# Reshaping a nanobody against a Pyrobaculum exosome subunit

The surface covered by this nanobody comprised an exposed, valine-rich β-strand, the loop leading into it, and parts of a neighboring helix and strand. It belongs to an exosome subunit from Pyrobaculum, and the sequence used may be just one domain of that protein. Every structure and outcome here came from computation, and no affinity was measured.

Target sequence: MRCRYVEISVIIHATESLERVLEALRNFFGPLPIVVEVYEGHHGNPIYLATSYVEDCDGLLDKLCAAFSREVPASRGEGEGLYYLRLDKQALARGQVRAVDHDDVVRLKIRTKGDLCTG

Starting nanobody: QVQLVESGGGLVQAGDSLRLSCAASGRTFSISDVAWFRQAPGKEREFVAAIPWSSRFTYYADSVRGRFTISKDNAKNTVNLRMNSLKSEDTAIYYCAAHVGRGDYIYLSPRFYDYWGQGTQVTVSS

Numbering runs sequentially along each chain, without an antibody scheme. Initially, the binder's CDR3 lay along the target strand, with Ile106 and Leu108 making backbone hydrogen bonds to it. Binder Tyr107 rested on target Val36, while Phe57 and Tyr59 reached in from CDR2.

Each candidate changed the binder and was compared with the baseline, the best design up to that point.

## Ile106→Asn / Leu108→Phe

Ile106 formed backbone hydrogen bonds with target Ile34 and Val36. Leu108 also bonded to the Val36 backbone and leaned on Val35 and Glu37.

The pair was predicted to be strongly deleterious, and no reliable complex emerged. Both changes fell in the segment that paired with the target strand, so either could have disturbed it.

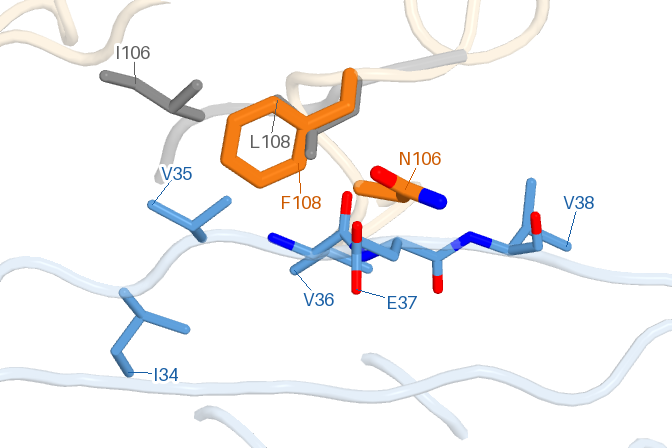
Ile106→Asn / Leu108→Phe overlaid on the baseline pose by target Ile34 through Val38, with old side chains gray, new ones orange and target residues blue. These views use one predicted model apiece and draw its polar contacts as dashes; the text goes by what most predictions agree on, which may be fewer bonds.

## Leu108→Asn

This candidate replaced only the leucine lying against target Val35 and Glu37.

Predicted affinity decreased sharply, leaving the binding mode uncertain. Asparagine is close to leucine in size but poorly suited to β-strands, which may have undermined the backbone pairing.

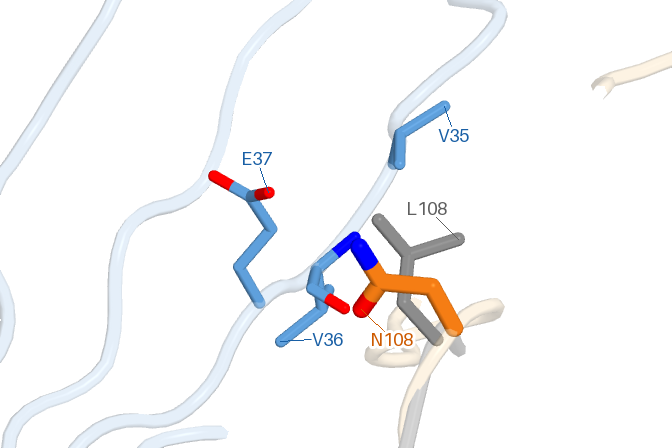
Leu108→Asn superimposed on the baseline pose, with target Val35, Val36 and Glu37.

## Tyr59→Arg / Ser109→Arg

Tyr59 sat against target Val35, and Ser109 only grazed Val38.

The candidate scored far below the baseline and could not be placed with confidence. Two charged groups beside nonpolar valines may have been a poor match, though their effects could not be separated.

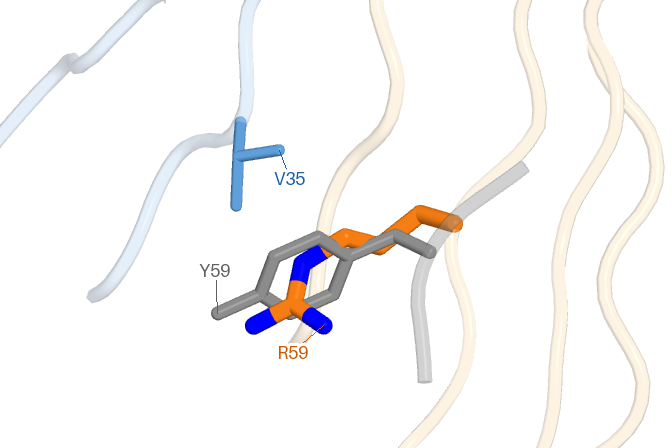
Tyr59→Arg beside target Val35.

## Arg102→Ser / Ser109→Glu

Arg102 had no lasting contact with the target, while Ser109 lay at the fringe of target Val38.

These changes were predicted to diminish binding. Ser102 remained out of contact, and Glu109 settled against Val38. The contacts did not explain the decline.

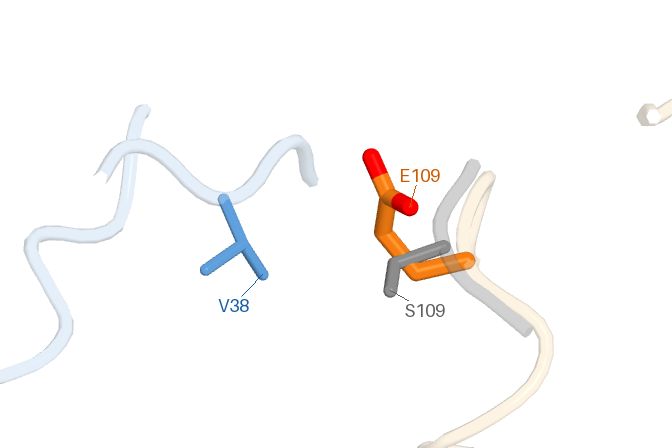
Ser109→Glu next to target Val38.

## Arg102→Asn / Ile106→Trp

Another change at the unengaged Arg102 accompanied replacement of Ile106, whose backbone paired with target Ile34 and Val36.

The result was much inferior by the score, with no dependable pose. Tryptophan's bulk in the paired segment was a plausible cause, but the change at 102 could have contributed.

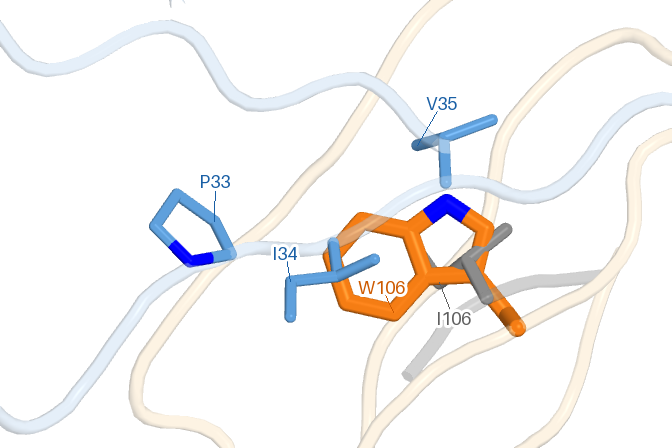
Ile106→Trp near target Pro33, Ile34 and Val35.

## Ile106→Asn / Leu108→Met

Both residues whose backbones bonded to target Val36 were changed again, this time with a flexible methionine at 108.

Predicted affinity fell steeply, and the model found no convincing arrangement. Asn106 was shared with the first candidate, making it a suspect without clearing methionine.

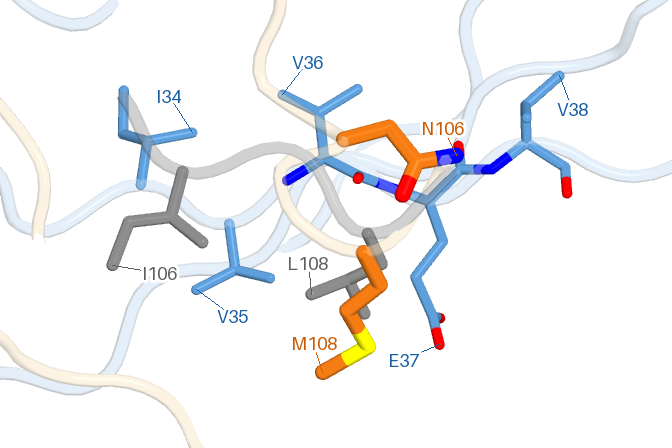
Ile106→Asn / Leu108→Met placed on the baseline pose along target Ile34 through Val38.

## Leu108→Ile / Arg111→Leu

Leu108 contacted target Val35, Val36 and Glu37, and Arg111 lay against Val38.

This combination was predicted to be deleterious. Ile108 retained leucine's packing and backbone bonding, but Leu111 scarcely reached Val38. Losing arginine's reach may have been the cost, although neither change was tested alone.

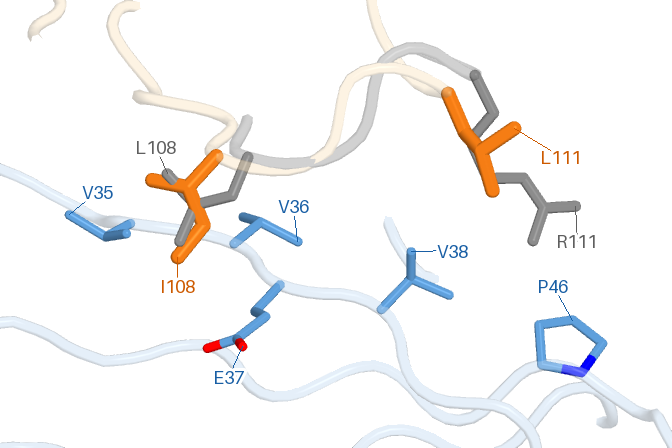
Leu108→Ile / Arg111→Leu with target Val35 through Val38 and Pro46.

## Phe57→His / Leu108→Val

Phe57 rested on target Pro33, while Leu108 spanned Val35 and Glu37.

The candidate scored below the baseline. His57 still met Pro33, and Val108 kept the same partners and backbone bonding. Both side chains were smaller, so packing may have thinned, but the contacts offered no clear explanation.

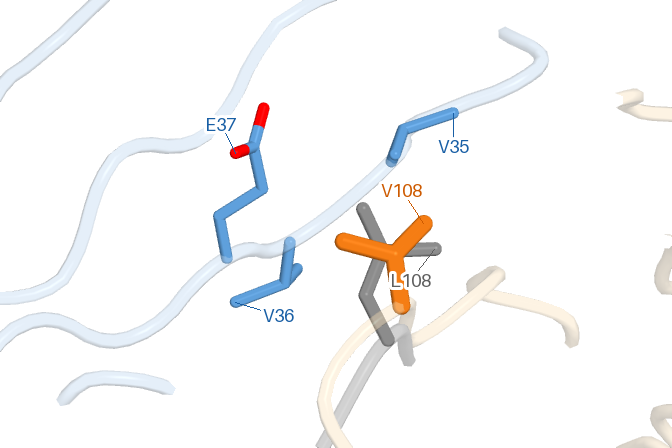
Leu108→Val opposite target Val35, Val36 and Glu37.

## Ile106→Ala

Only the side chain at 106 was trimmed. Its residue had engaged target Ile34 and Val36 through the backbone.

The change was predicted to diminish binding greatly, and no trustworthy pose remained. Alanine can make the same backbone bonds, so the side chain evidently mattered too. Isoleucine branches at its β-carbon, favoring an extended backbone, and probably helped hold this segment in shape.

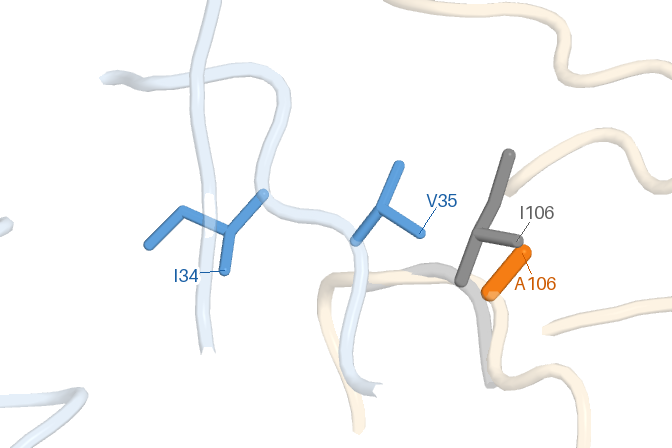
Ile106→Ala laid over the baseline pose beside target Ile34 and Val35.

## Phe57→Leu / Leu108→Phe

This candidate swapped the residue types touching target Pro33 and the Val35–Glu37 stretch.

It scored well below the baseline, with its placement unresolved. A ring at 108 may have been too bulky, though Phe108 never appeared without another change.

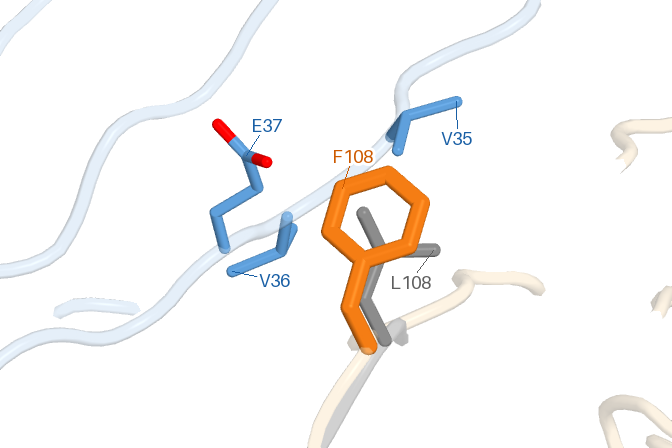
Leu108→Phe mapped onto the baseline pose with target Val35, Val36 and Glu37.

## Asp104→Gly / Ile106→Val

Asp104 brushed target Arg26, and Ile106 supplied backbone bonds to Ile34 and Val36.

The pair was predicted to be beneficial and became the baseline. Val106 preserved those bonds and packed against Val35. Gly104 lightly touched Arg26 and Leu32, while the backbone of binder Gly103 gained a hydrogen bond to Arg26. Valine kept the β-branch, and glycine may have let the loop settle, but the credit belonged to the pair.

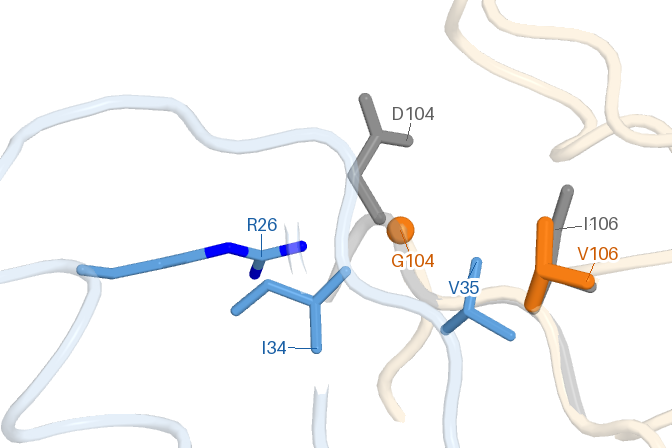
Asp104→Gly / Ile106→Val with target Arg26, Ile34 and Val35.

## Tyr105→Gly / Val106→Met

Tyr105 lay against target Leu22, Arg26 and Ile34 and hydrogen-bonded to Arg26. Val106 paired with the strand and touched Val35.

Predicted affinity decreased markedly, and the complex was no longer well defined. Removing a ring that bridged helix and loop, losing the β-branch at 106, or both could have been responsible.

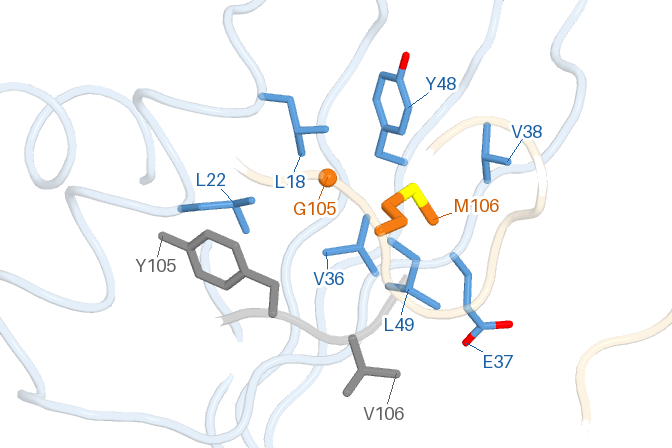
Tyr105→Gly / Val106→Met overlaid on the baseline pose, with target residues including Leu18, Leu22, Val36 and Tyr48.

## Gly103→Tyr

Gly103 had no side chain and reached target Arg26 through a backbone hydrogen bond.

Tyrosine was predicted to boost binding and was carried forward. It packed against Arg26 in place of that bond, while binder Tyr105 lost both its packing and its hydrogen bond there. Aromatic rings sit well against arginine, and the new contact apparently outweighed those losses.

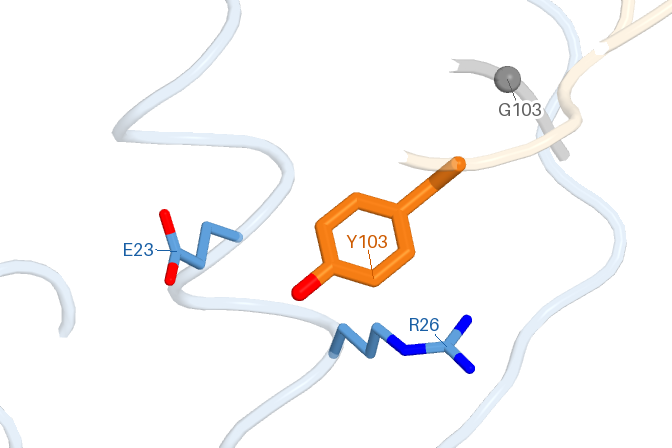
Gly103→Tyr beside target Glu23 and Arg26.

## Val106→Tyr / Phe112→Leu

Val106 held the strand pairing next to target Val35. Phe112 occupied a largely hydrophobic patch formed by target Leu18, Val36, Val38 and Tyr48.

The changes were predicted to be highly deleterious, and no credible pose was obtained. Tyrosine lacks a β-branch, and leucine might have underfilled the patch. Either explanation remained possible.

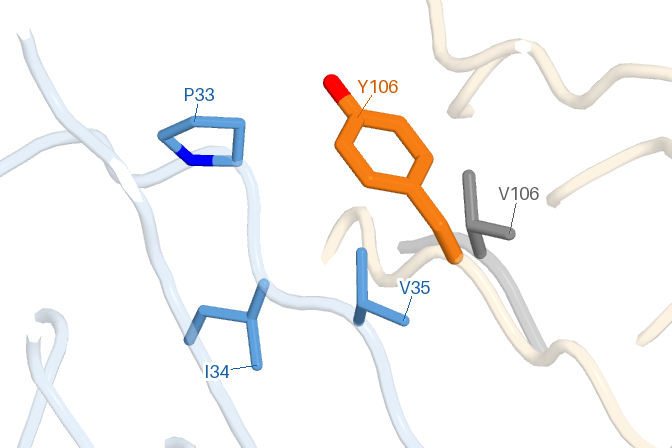
Val106→Tyr near target Pro33, Ile34 and Val35.

## Arg102→Lys / Leu108→Thr

By now Arg102 formed a salt bridge with target Glu23. Leu108 still packed on Val35 and Glu37 and bonded to the Val36 backbone.

This candidate was superior by the score and became the baseline. Lys102 maintained the salt bridge. Thr108 gave up Val35 but kept Glu37 and the backbone pairing, adding a side-chain hydrogen bond to the Val36 backbone. A strand-friendly residue with a hydroxyl plausibly suited this exposed edge, although lysine may have shared in the gain.

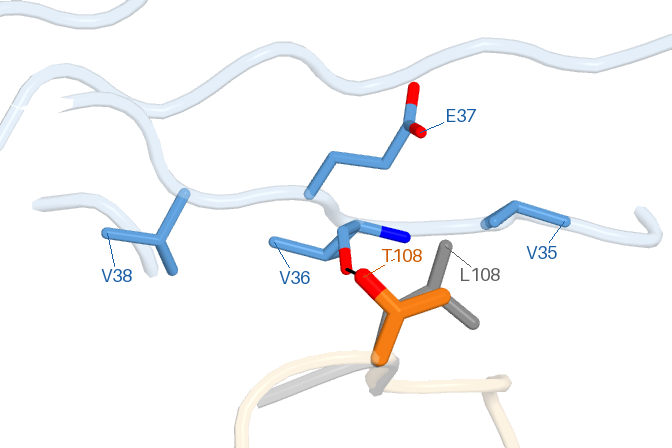
Leu108→Thr alongside target Val35 through Val38.

## Tyr103→Gln / Arg111→Leu

Tyr103 now packed against target Glu23 and Arg26 and hydrogen-bonded to Glu23. Arg111 lay across Val38 and Pro46.

The candidate scored far below the baseline and yielded no reliable pose. Losing the ring on the helix and shortening residue 111 may have loosened both ends of the interface.

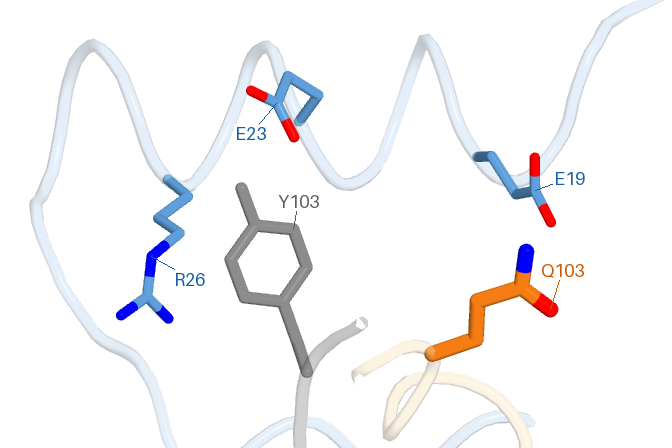
Tyr103→Gln superimposed on the baseline pose with target Glu19, Glu23 and Arg26.

## Val106→Ile / Thr108→Leu

These changes restored the starting residues. Val106 had paired with target Ile34 and Val36, while Thr108 had bonded to Val36 through both backbone and side chain.

Predicted affinity decreased. Ile106 kept valine's contacts, and Leu108 regained Val35 but lacked the hydroxyl bond. That suggested a role for threonine's extra bond, without isolating it from the change at 106.

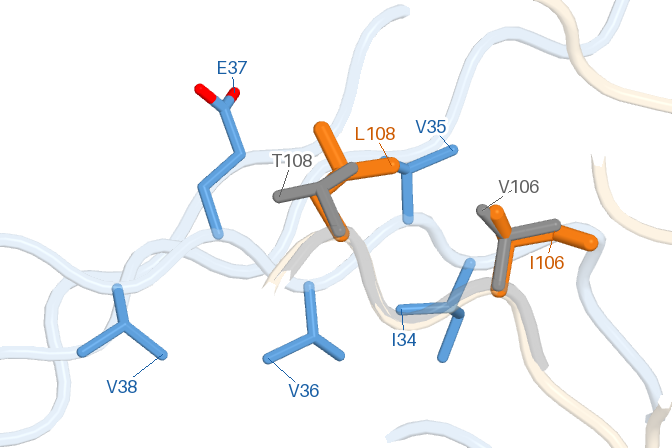
Val106→Ile / Thr108→Leu along target Ile34 through Val38.

## The final design

The best design carried Arg102→Lys / Gly103→Tyr / Asp104→Gly / Ile106→Val / Leu108→Thr, all in CDR3. It scored far above the starting nanobody, and its interface was predicted with confidence.

Final sequence: QVQLVESGGGLVQAGDSLRLSCAASGRTFSISDVAWFRQAPGKEREFVAAIPWSSRFTYYADSVRGRFTISKDNAKNTVNLRMNSLKSEDTAIYYCAAHVGKYGYVYTSPRFYDYWGQGTQVTVSS

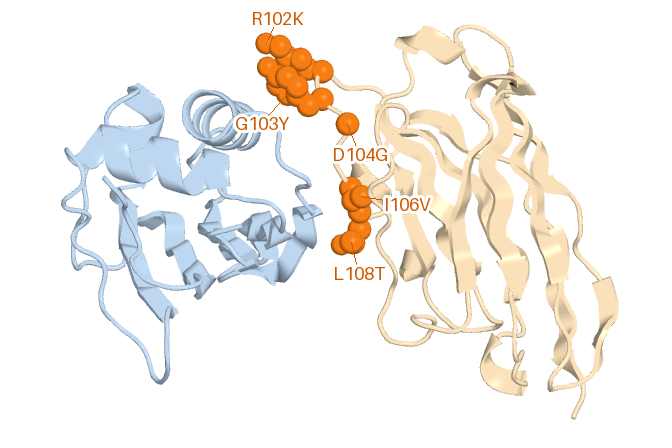
The final complex, with the target pale blue, the binder pale orange and side chains that differ from the start shown as orange spheres.

## What this target wants from a binder

The predictions favored a CDR3 that paired its backbone with target Ile34 and Val36 through binder positions 106 and 108. At 106, only β-branched valine and isoleucine supported a confident pose. At 108, the preferred design used threonine, whose hydroxyl added a bond to the strand.

Against the target helix, they favored tyrosine at binder position 103 on Arg26 and Glu23, with lysine at 102 pairing with Glu23 and glycine at 104. The best design also retained Tyr105 on target Leu22 and Ile34, Tyr107 on Val36, Arg111 on Val38 and Pro46, and Phe112 in the patch between Leu18 and Tyr48. Binder Phe57 and Tyr59 covered target Pro33 and Val35. Evidence for these retained residues was weaker, since Tyr107 was never changed and the others changed only in pairs.

The clearest things to avoid were alanine at 106 and asparagine at 108, each predicted to be very damaging alone. Candidates with large rings at either position, leucine at 111, or a lost aromatic contact at 103, 105 or 112 also scored lower, though always alongside another change.